User: What chemical problem does this site on a bacteriocin immunity protein from Companilactobacillus pose for an antibody Fv?

Target: MKKEAKLDLINNLLNELNSTLDNKDAKNFVFIAYSVINKPEKISMRVKEIPDALDELDRNFIALSQNDYHFSDESMKVYRQLRKLALSKFGHGWGGLIAAKLW

Starting design: VH: EVQLVESGGGLVQPGGSLRLSCAASEFTFSSYLMSWVRQAPGKGLEWVSVITTSGSTKYADSVKGRFTISRDNSKNTLYLQMNSLRAEDTGVYYCAREFFGRLDYWGQGTLVTVSS VL: DIQMTQSPSSLSASVGDRVTITCQASQDVIRFLNWYQQKPGKAPKLLIFDATSLQTGVPSRFSASGSGTDFTFTISSLQPEDIATYYCHQGYSTPSTFGQGTRLEIK

Reply: The site is helical and mixes asparagines and charged side chains with aromatic and aliphatic ones. A binder has to cover the greasy parts while finding partners for the polar groups it takes away from water.

At the start, the heavy chain's CDR-H3 lies against target Asn15 and Tyr34, while CDR-H2 reaches Glu16 and Glu74. The light chain meets the target around Lys24, Lys27 and Phe31. Numbering runs sequentially along each chain, rather than by an antibody scheme. All structures and binding effects here are computed predictions, not measurements.

User: What does light F32Y do in CDR-L1?

Reply: The mutant ranks about the same as the starting design, which stays the running best. Light Phe32 rests against target Asn18 and Lys27. Tyrosine packs against Asn18 and Phe31 and adds hydrogen bonds to Asn18 and the Lys27 backbone, but light Arg31 loses its bond to target Asn28. The gains and losses may simply cancel.

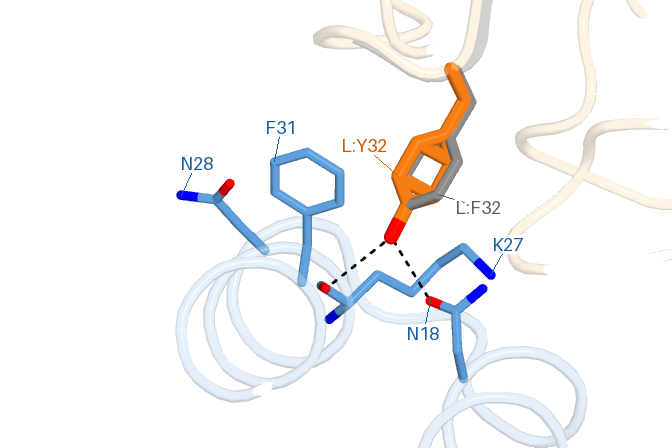
Light F32Y with target Asn18, Lys27, Asn28 and Phe31, showing the old side chain in gray, the new one in orange and the target's residues in blue. In every panel, a dashed line is a polar contact in that particular model; a bond that most other predictions lack is treated as absent in the text.

User: And its neighbour, light R31L?

Reply: The ranking hardly moves, and the mutation is left out. Light Arg31 hydrogen-bonds to target Asn28 and leans on Phe31, whereas leucine only grazes Phe31. Those arginine contacts seem to be worth little, perhaps because water is an equally good partner.

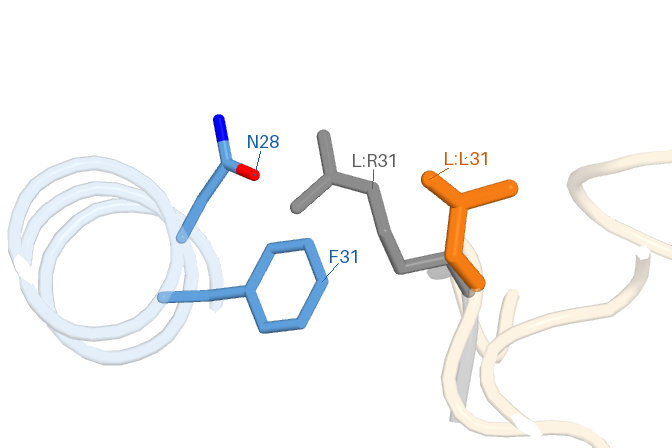
Light R31L with target Asn28 and Phe31.

User: What about heavy F100W in CDR-H3?

Reply: It ranks far worse, so phenylalanine stays. Heavy Phe100 nestles among target Leu14, Asn15, Asn18, Val30, Phe31 and Tyr34, with its backbone hydrogen-bonded to Asn15. The tryptophan mutant cannot be placed reliably, so its contacts are unknown. The larger indole may not fit a space that suits a phenyl ring.

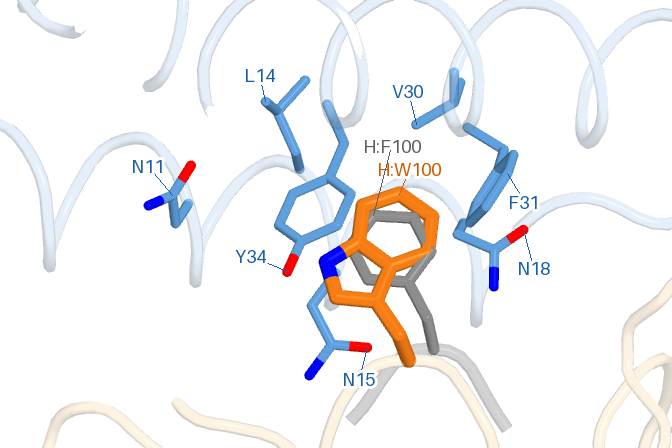
Heavy F100W with target Leu14, Asn15, Asn18, Val30, Phe31 and Tyr34.

User: How does light T94Y fare in CDR-L3?

Reply: This is a predicted gain, and the mutant becomes the running best. Light Thr94 has no lasting contact with the target, while the longer tyrosine just reaches target Ser19. The ring may cover a little more surface, though so faint a touch does not fully explain the result.

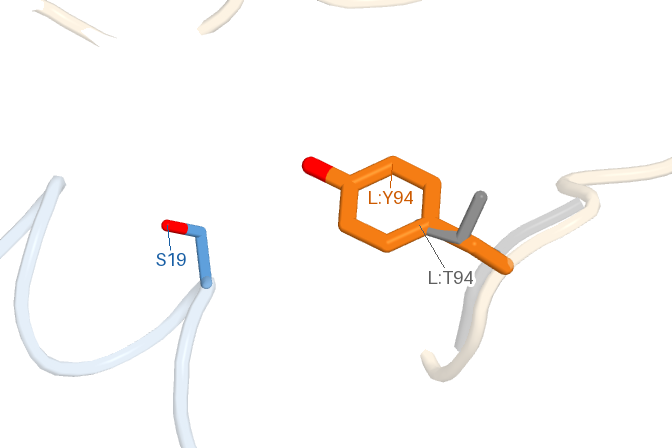
Light T94Y with target Ser19.

User: What happens with heavy L33Q in CDR-H1?

Reply: It ranks worse than the running best and is dropped. Heavy Leu33 packs against target Glu16, and glutamine trades that for a hydrogen bond to Ser19. Elsewhere, the heavy Ser31 backbone bonds to target Asn12, and heavy Thr52 bonds to and packs against Glu16. These additions apparently do not replace the leucine's nonpolar contact. Even a glutamate has a hydrocarbon stem to pack against.

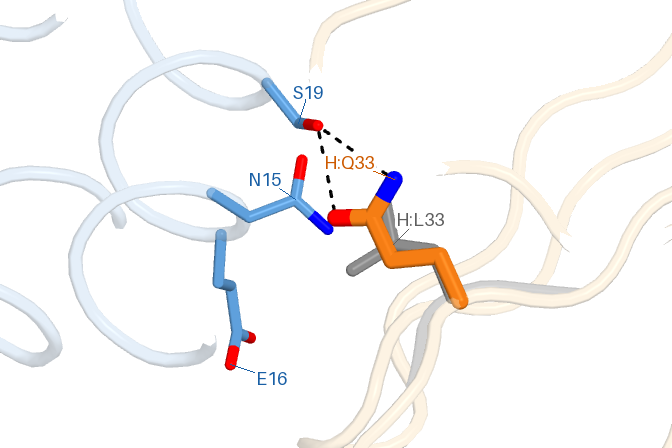
Heavy L33Q with target Asn15, Glu16 and Ser19.

User: And heavy S54T in CDR-H2?

Reply: There is no clear change, and serine stays. In the running best, heavy Ser54 hydrogen-bonds to target Glu16. Threonine also has a hydroxyl, but only brushes Glu16 and Glu74. The bond may be dispensable because heavy Thr53 also engages that glutamate.

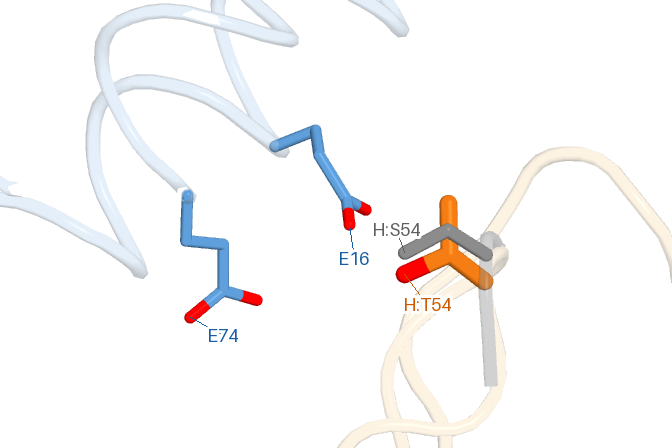
Heavy S54T with target Glu16 and Glu74.

User: What does light Y92L do in CDR-L3?

Reply: The mutant ranks better and takes over as the running best, with light Tyr94 retained. Both tyrosine and leucine pack against target Lys24 and Lys27 and make a backbone hydrogen bond to Lys27, so the contacts alone do not explain the gain. Leucine may fit the lysines' hydrocarbon stems more comfortably.

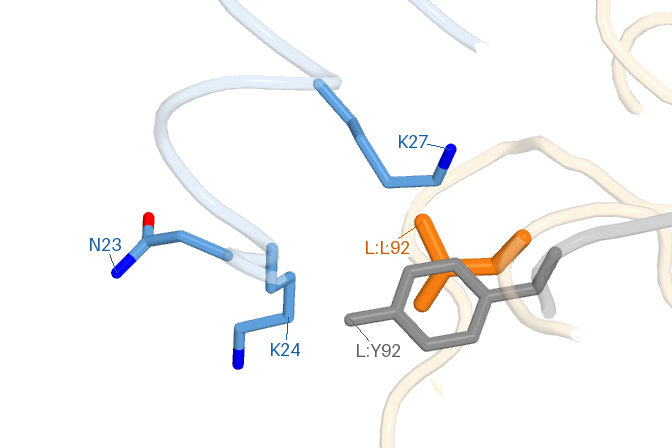
Light Y92L with target Asn23, Lys24 and Lys27.

User: What if that side chain shrinks, with light L92A?

Reply: A large predicted loss follows, so leucine is kept. Alanine scarcely reaches target Lys27, losing the packing against both lysines and the backbone bond. Heavy Thr53 also loses its backbone bond to target Glu16. A methyl group seems too short to hold this loop against the target.

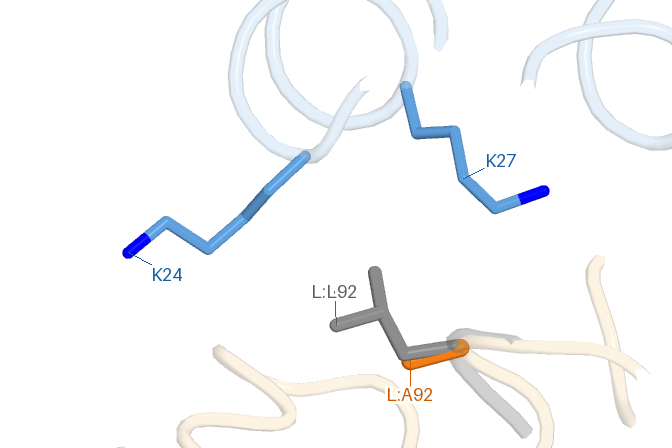
Light L92A with target Lys24 and Lys27.

User: How does heavy S54T behave now that light Leu92 is present?

Reply: Again it ranks level with the running best and is not adopted. The serine's hydrogen bond to target Glu16 gives way to a glancing contact with the same residue. That bond appears to matter little in either background.

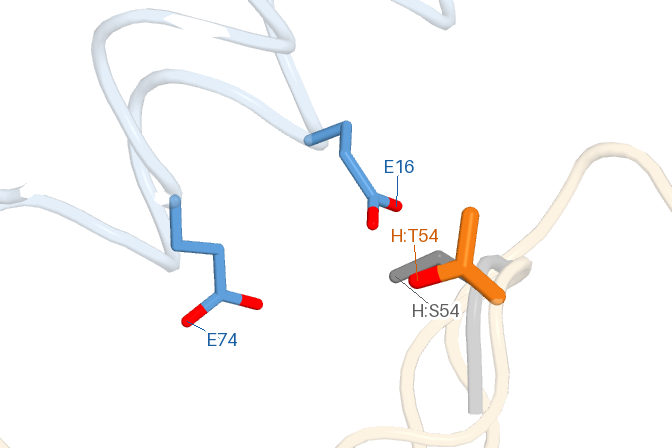
Heavy S54T with target Glu16 and Glu74.

User: And light L92G?

Reply: Glycine ranks worse, and leucine remains. The packing against target Lys24 and Lys27 and the backbone bond are gone, leaving a faint touch on Lys27. Heavy Thr53 also stops packing against target Glu16. This supports a need for bulk at light position 92, although the contacts do not explain why glycine costs less than alanine.

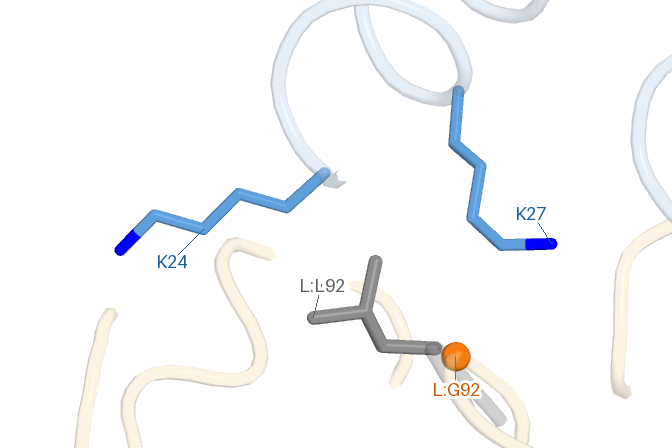
Light L92G with target Lys24 and Lys27.

User: What comes of heavy L33A?

Reply: The mutant ranks far worse and is set aside. Alanine gives up the leucine's packing against target Glu16 and makes no consistent contact of its own. Heavy Ser54 shifts from Glu16 to Glu74, and the backbone bonds from heavy Thr53 to Glu16 and heavy Glu98 to target Asn15 disappear. Taken with the glutamine result, this suggests that both size and nonpolar character matter here, perhaps to brace the neighbouring loops.

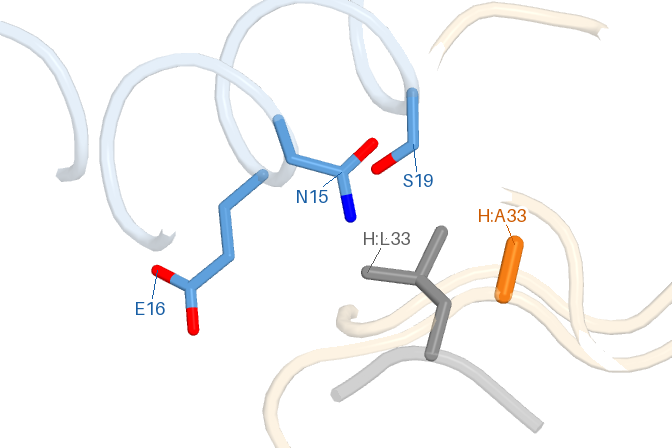
Heavy L33A with target Asn15, Glu16 and Ser19.

User: What about heavy F99Q in CDR-H3?

Reply: The predicted loss is large, and the running best stands. Heavy Phe99 lies against target Asn11, Asn15 and Tyr34, while glutamine offers just a hydrogen bond to Tyr34. Heavy Ser31 gains a bond to target Asn12, and heavy Thr53 loses its packing against Glu16. The ring's broad face probably supplies something that a flexible amide cannot.

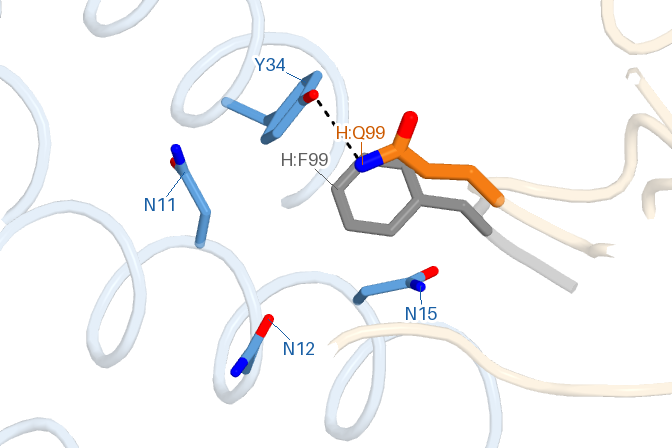
Heavy F99Q with target Asn11, Asn12, Asn15 and Tyr34.

User: And heavy F99T?

Reply: Threonine also ranks far worse and is discarded. It only skims target Asn15 and Tyr34. Packing is lost between heavy Ser31 and target Asn12, and between heavy Thr53 and target Glu16. A short, branched side chain seems unable to cover what the ring does.

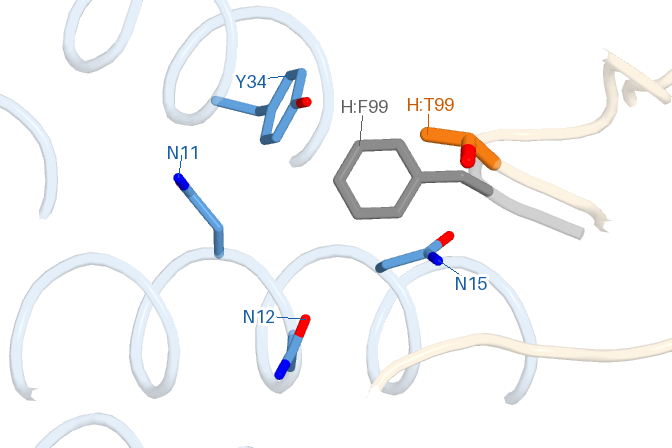
Heavy F99T with target Asn11, Asn12, Asn15 and Tyr34.

User: How does heavy Y32K fare in CDR-H1?

Reply: It ranks better, making it the new running best. Heavy Tyr32 has only a marginal contact with target Asn12 by this stage, whereas lysine hydrogen-bonds to it. Heavy Ser31 also switches from packing against Asn12 to bonding with it. A flexible donor probably suits this amide better than a ring that hardly engages it.

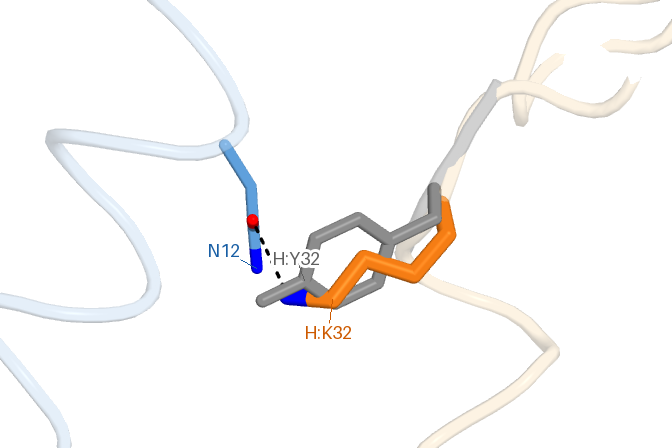
Heavy Y32K with target Asn12.

User: What does heavy F100Y do?

Reply: That mutant ranks far worse, so the phenylalanine is retained. Tyrosine still packs against target Leu14, Asn15 and Tyr34, keeps the backbone bond and adds a bond to the Asn15 backbone. However, it loses Asn18, Val30 and Phe31, and heavy Thr53 no longer packs against target Glu16. Together with the tryptophan result, this suggests a snug space with little room for even an added hydroxyl.

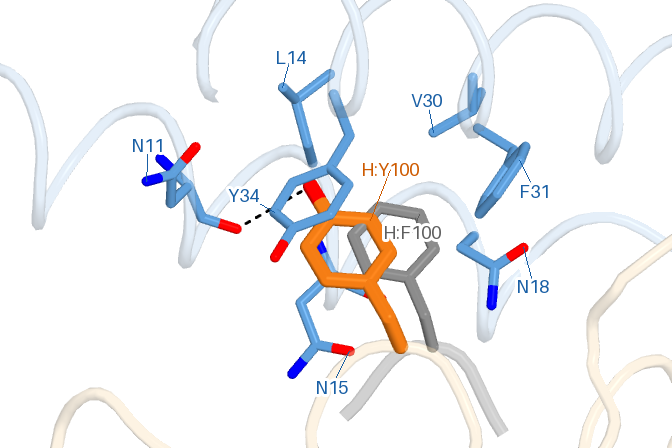
Heavy F100Y with target Leu14, Asn15, Asn18, Val30, Phe31 and Tyr34.

User: And heavy F99D?

Reply: Aspartate brings a large predicted loss and is not kept. It replaces the ring's packing against target Asn15 and Tyr34 with a hydrogen bond to Asn15. Target Glu16 also loses its bond from heavy Thr52 and its packing with heavy Thr53. As with glutamine and threonine, lost ring contact is the likely cause, and shielding a charge from water may add to the cost.

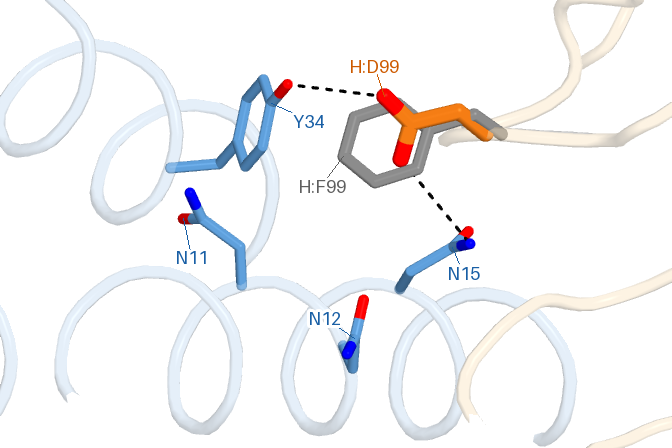
Heavy F99D with target Asn11, Asn12, Asn15 and Tyr34.

User: What happens with heavy T52D in CDR-H2?

Reply: The ranking is essentially unchanged, and threonine stays. Heavy Thr52 hydrogen-bonds to target Glu16. Aspartate packs against Glu16 instead, placing its negative charge near both Glu16 and Glu74, and heavy Ser54 loses its bond to Glu16. Like charges would normally repel, so the contacts do not explain this tolerance.

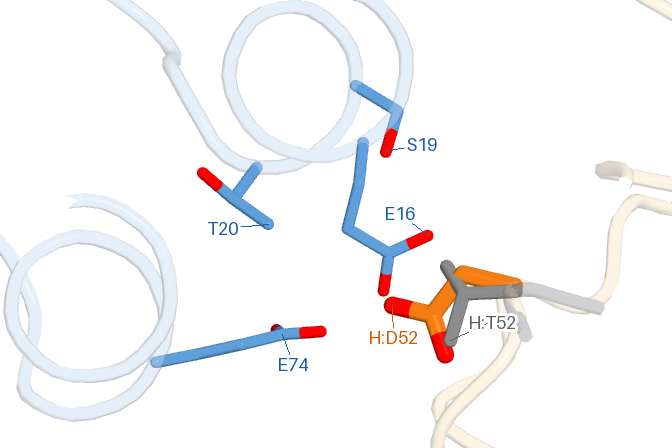
Heavy T52D with target Glu16, Ser19, Thr20 and Glu74.

User: Which design comes out best overall?

Reply: The one carrying light T94Y, light Y92L and heavy Y32K. It ranks far better than the start and its interface is predicted with confidence, though whether it really binds is unknown.

Final design: VH: EVQLVESGGGLVQPGGSLRLSCAASEFTFSSKLMSWVRQAPGKGLEWVSVITTSGSTKYADSVKGRFTISRDNSKNTLYLQMNSLRAEDTGVYYCAREFFGRLDYWGQGTLVTVSS VL: DIQMTQSPSSLSASVGDRVTITCQASQDVIRFLNWYQQKPGKAPKLLIFDATSLQTGVPSRFSASGSGTDFTFTISSLQPEDIATYYCHQGLSYPSTFGQGTRLEIK

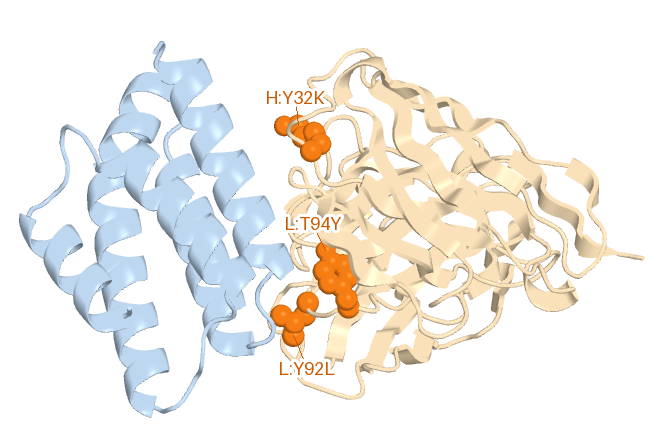
The whole final complex, with the target in pale blue, the binder in pale orange and the side chains that differ from the start as orange spheres.

User: So what does this target want from a binder?

Reply: The predictions favor a core of well-fitted nonpolar side chains. Heavy Phe100 sits among target Leu14, Asn15, Asn18, Val30, Phe31 and Tyr34, and heavy Phe99 covers Asn15 and Tyr34. On either side, leucines pack against charged residues: heavy Leu33 against target Glu16, and light Leu92 against target Lys24 and Lys27.

Around that core, they favor lysine at heavy 32 as a donor to target Asn12, and tyrosine at light 94, which rests against target Ser19 in the final model. Light 31 and 32 and heavy 52 and 54 tolerate the mutations tried, without benefit.

They argue against enlarging heavy Phe100, shrinking either leucine, or putting polar side chains at heavy 33 or 99. At those core positions, a new hydrogen bond does not make up for lost packing in any of these models.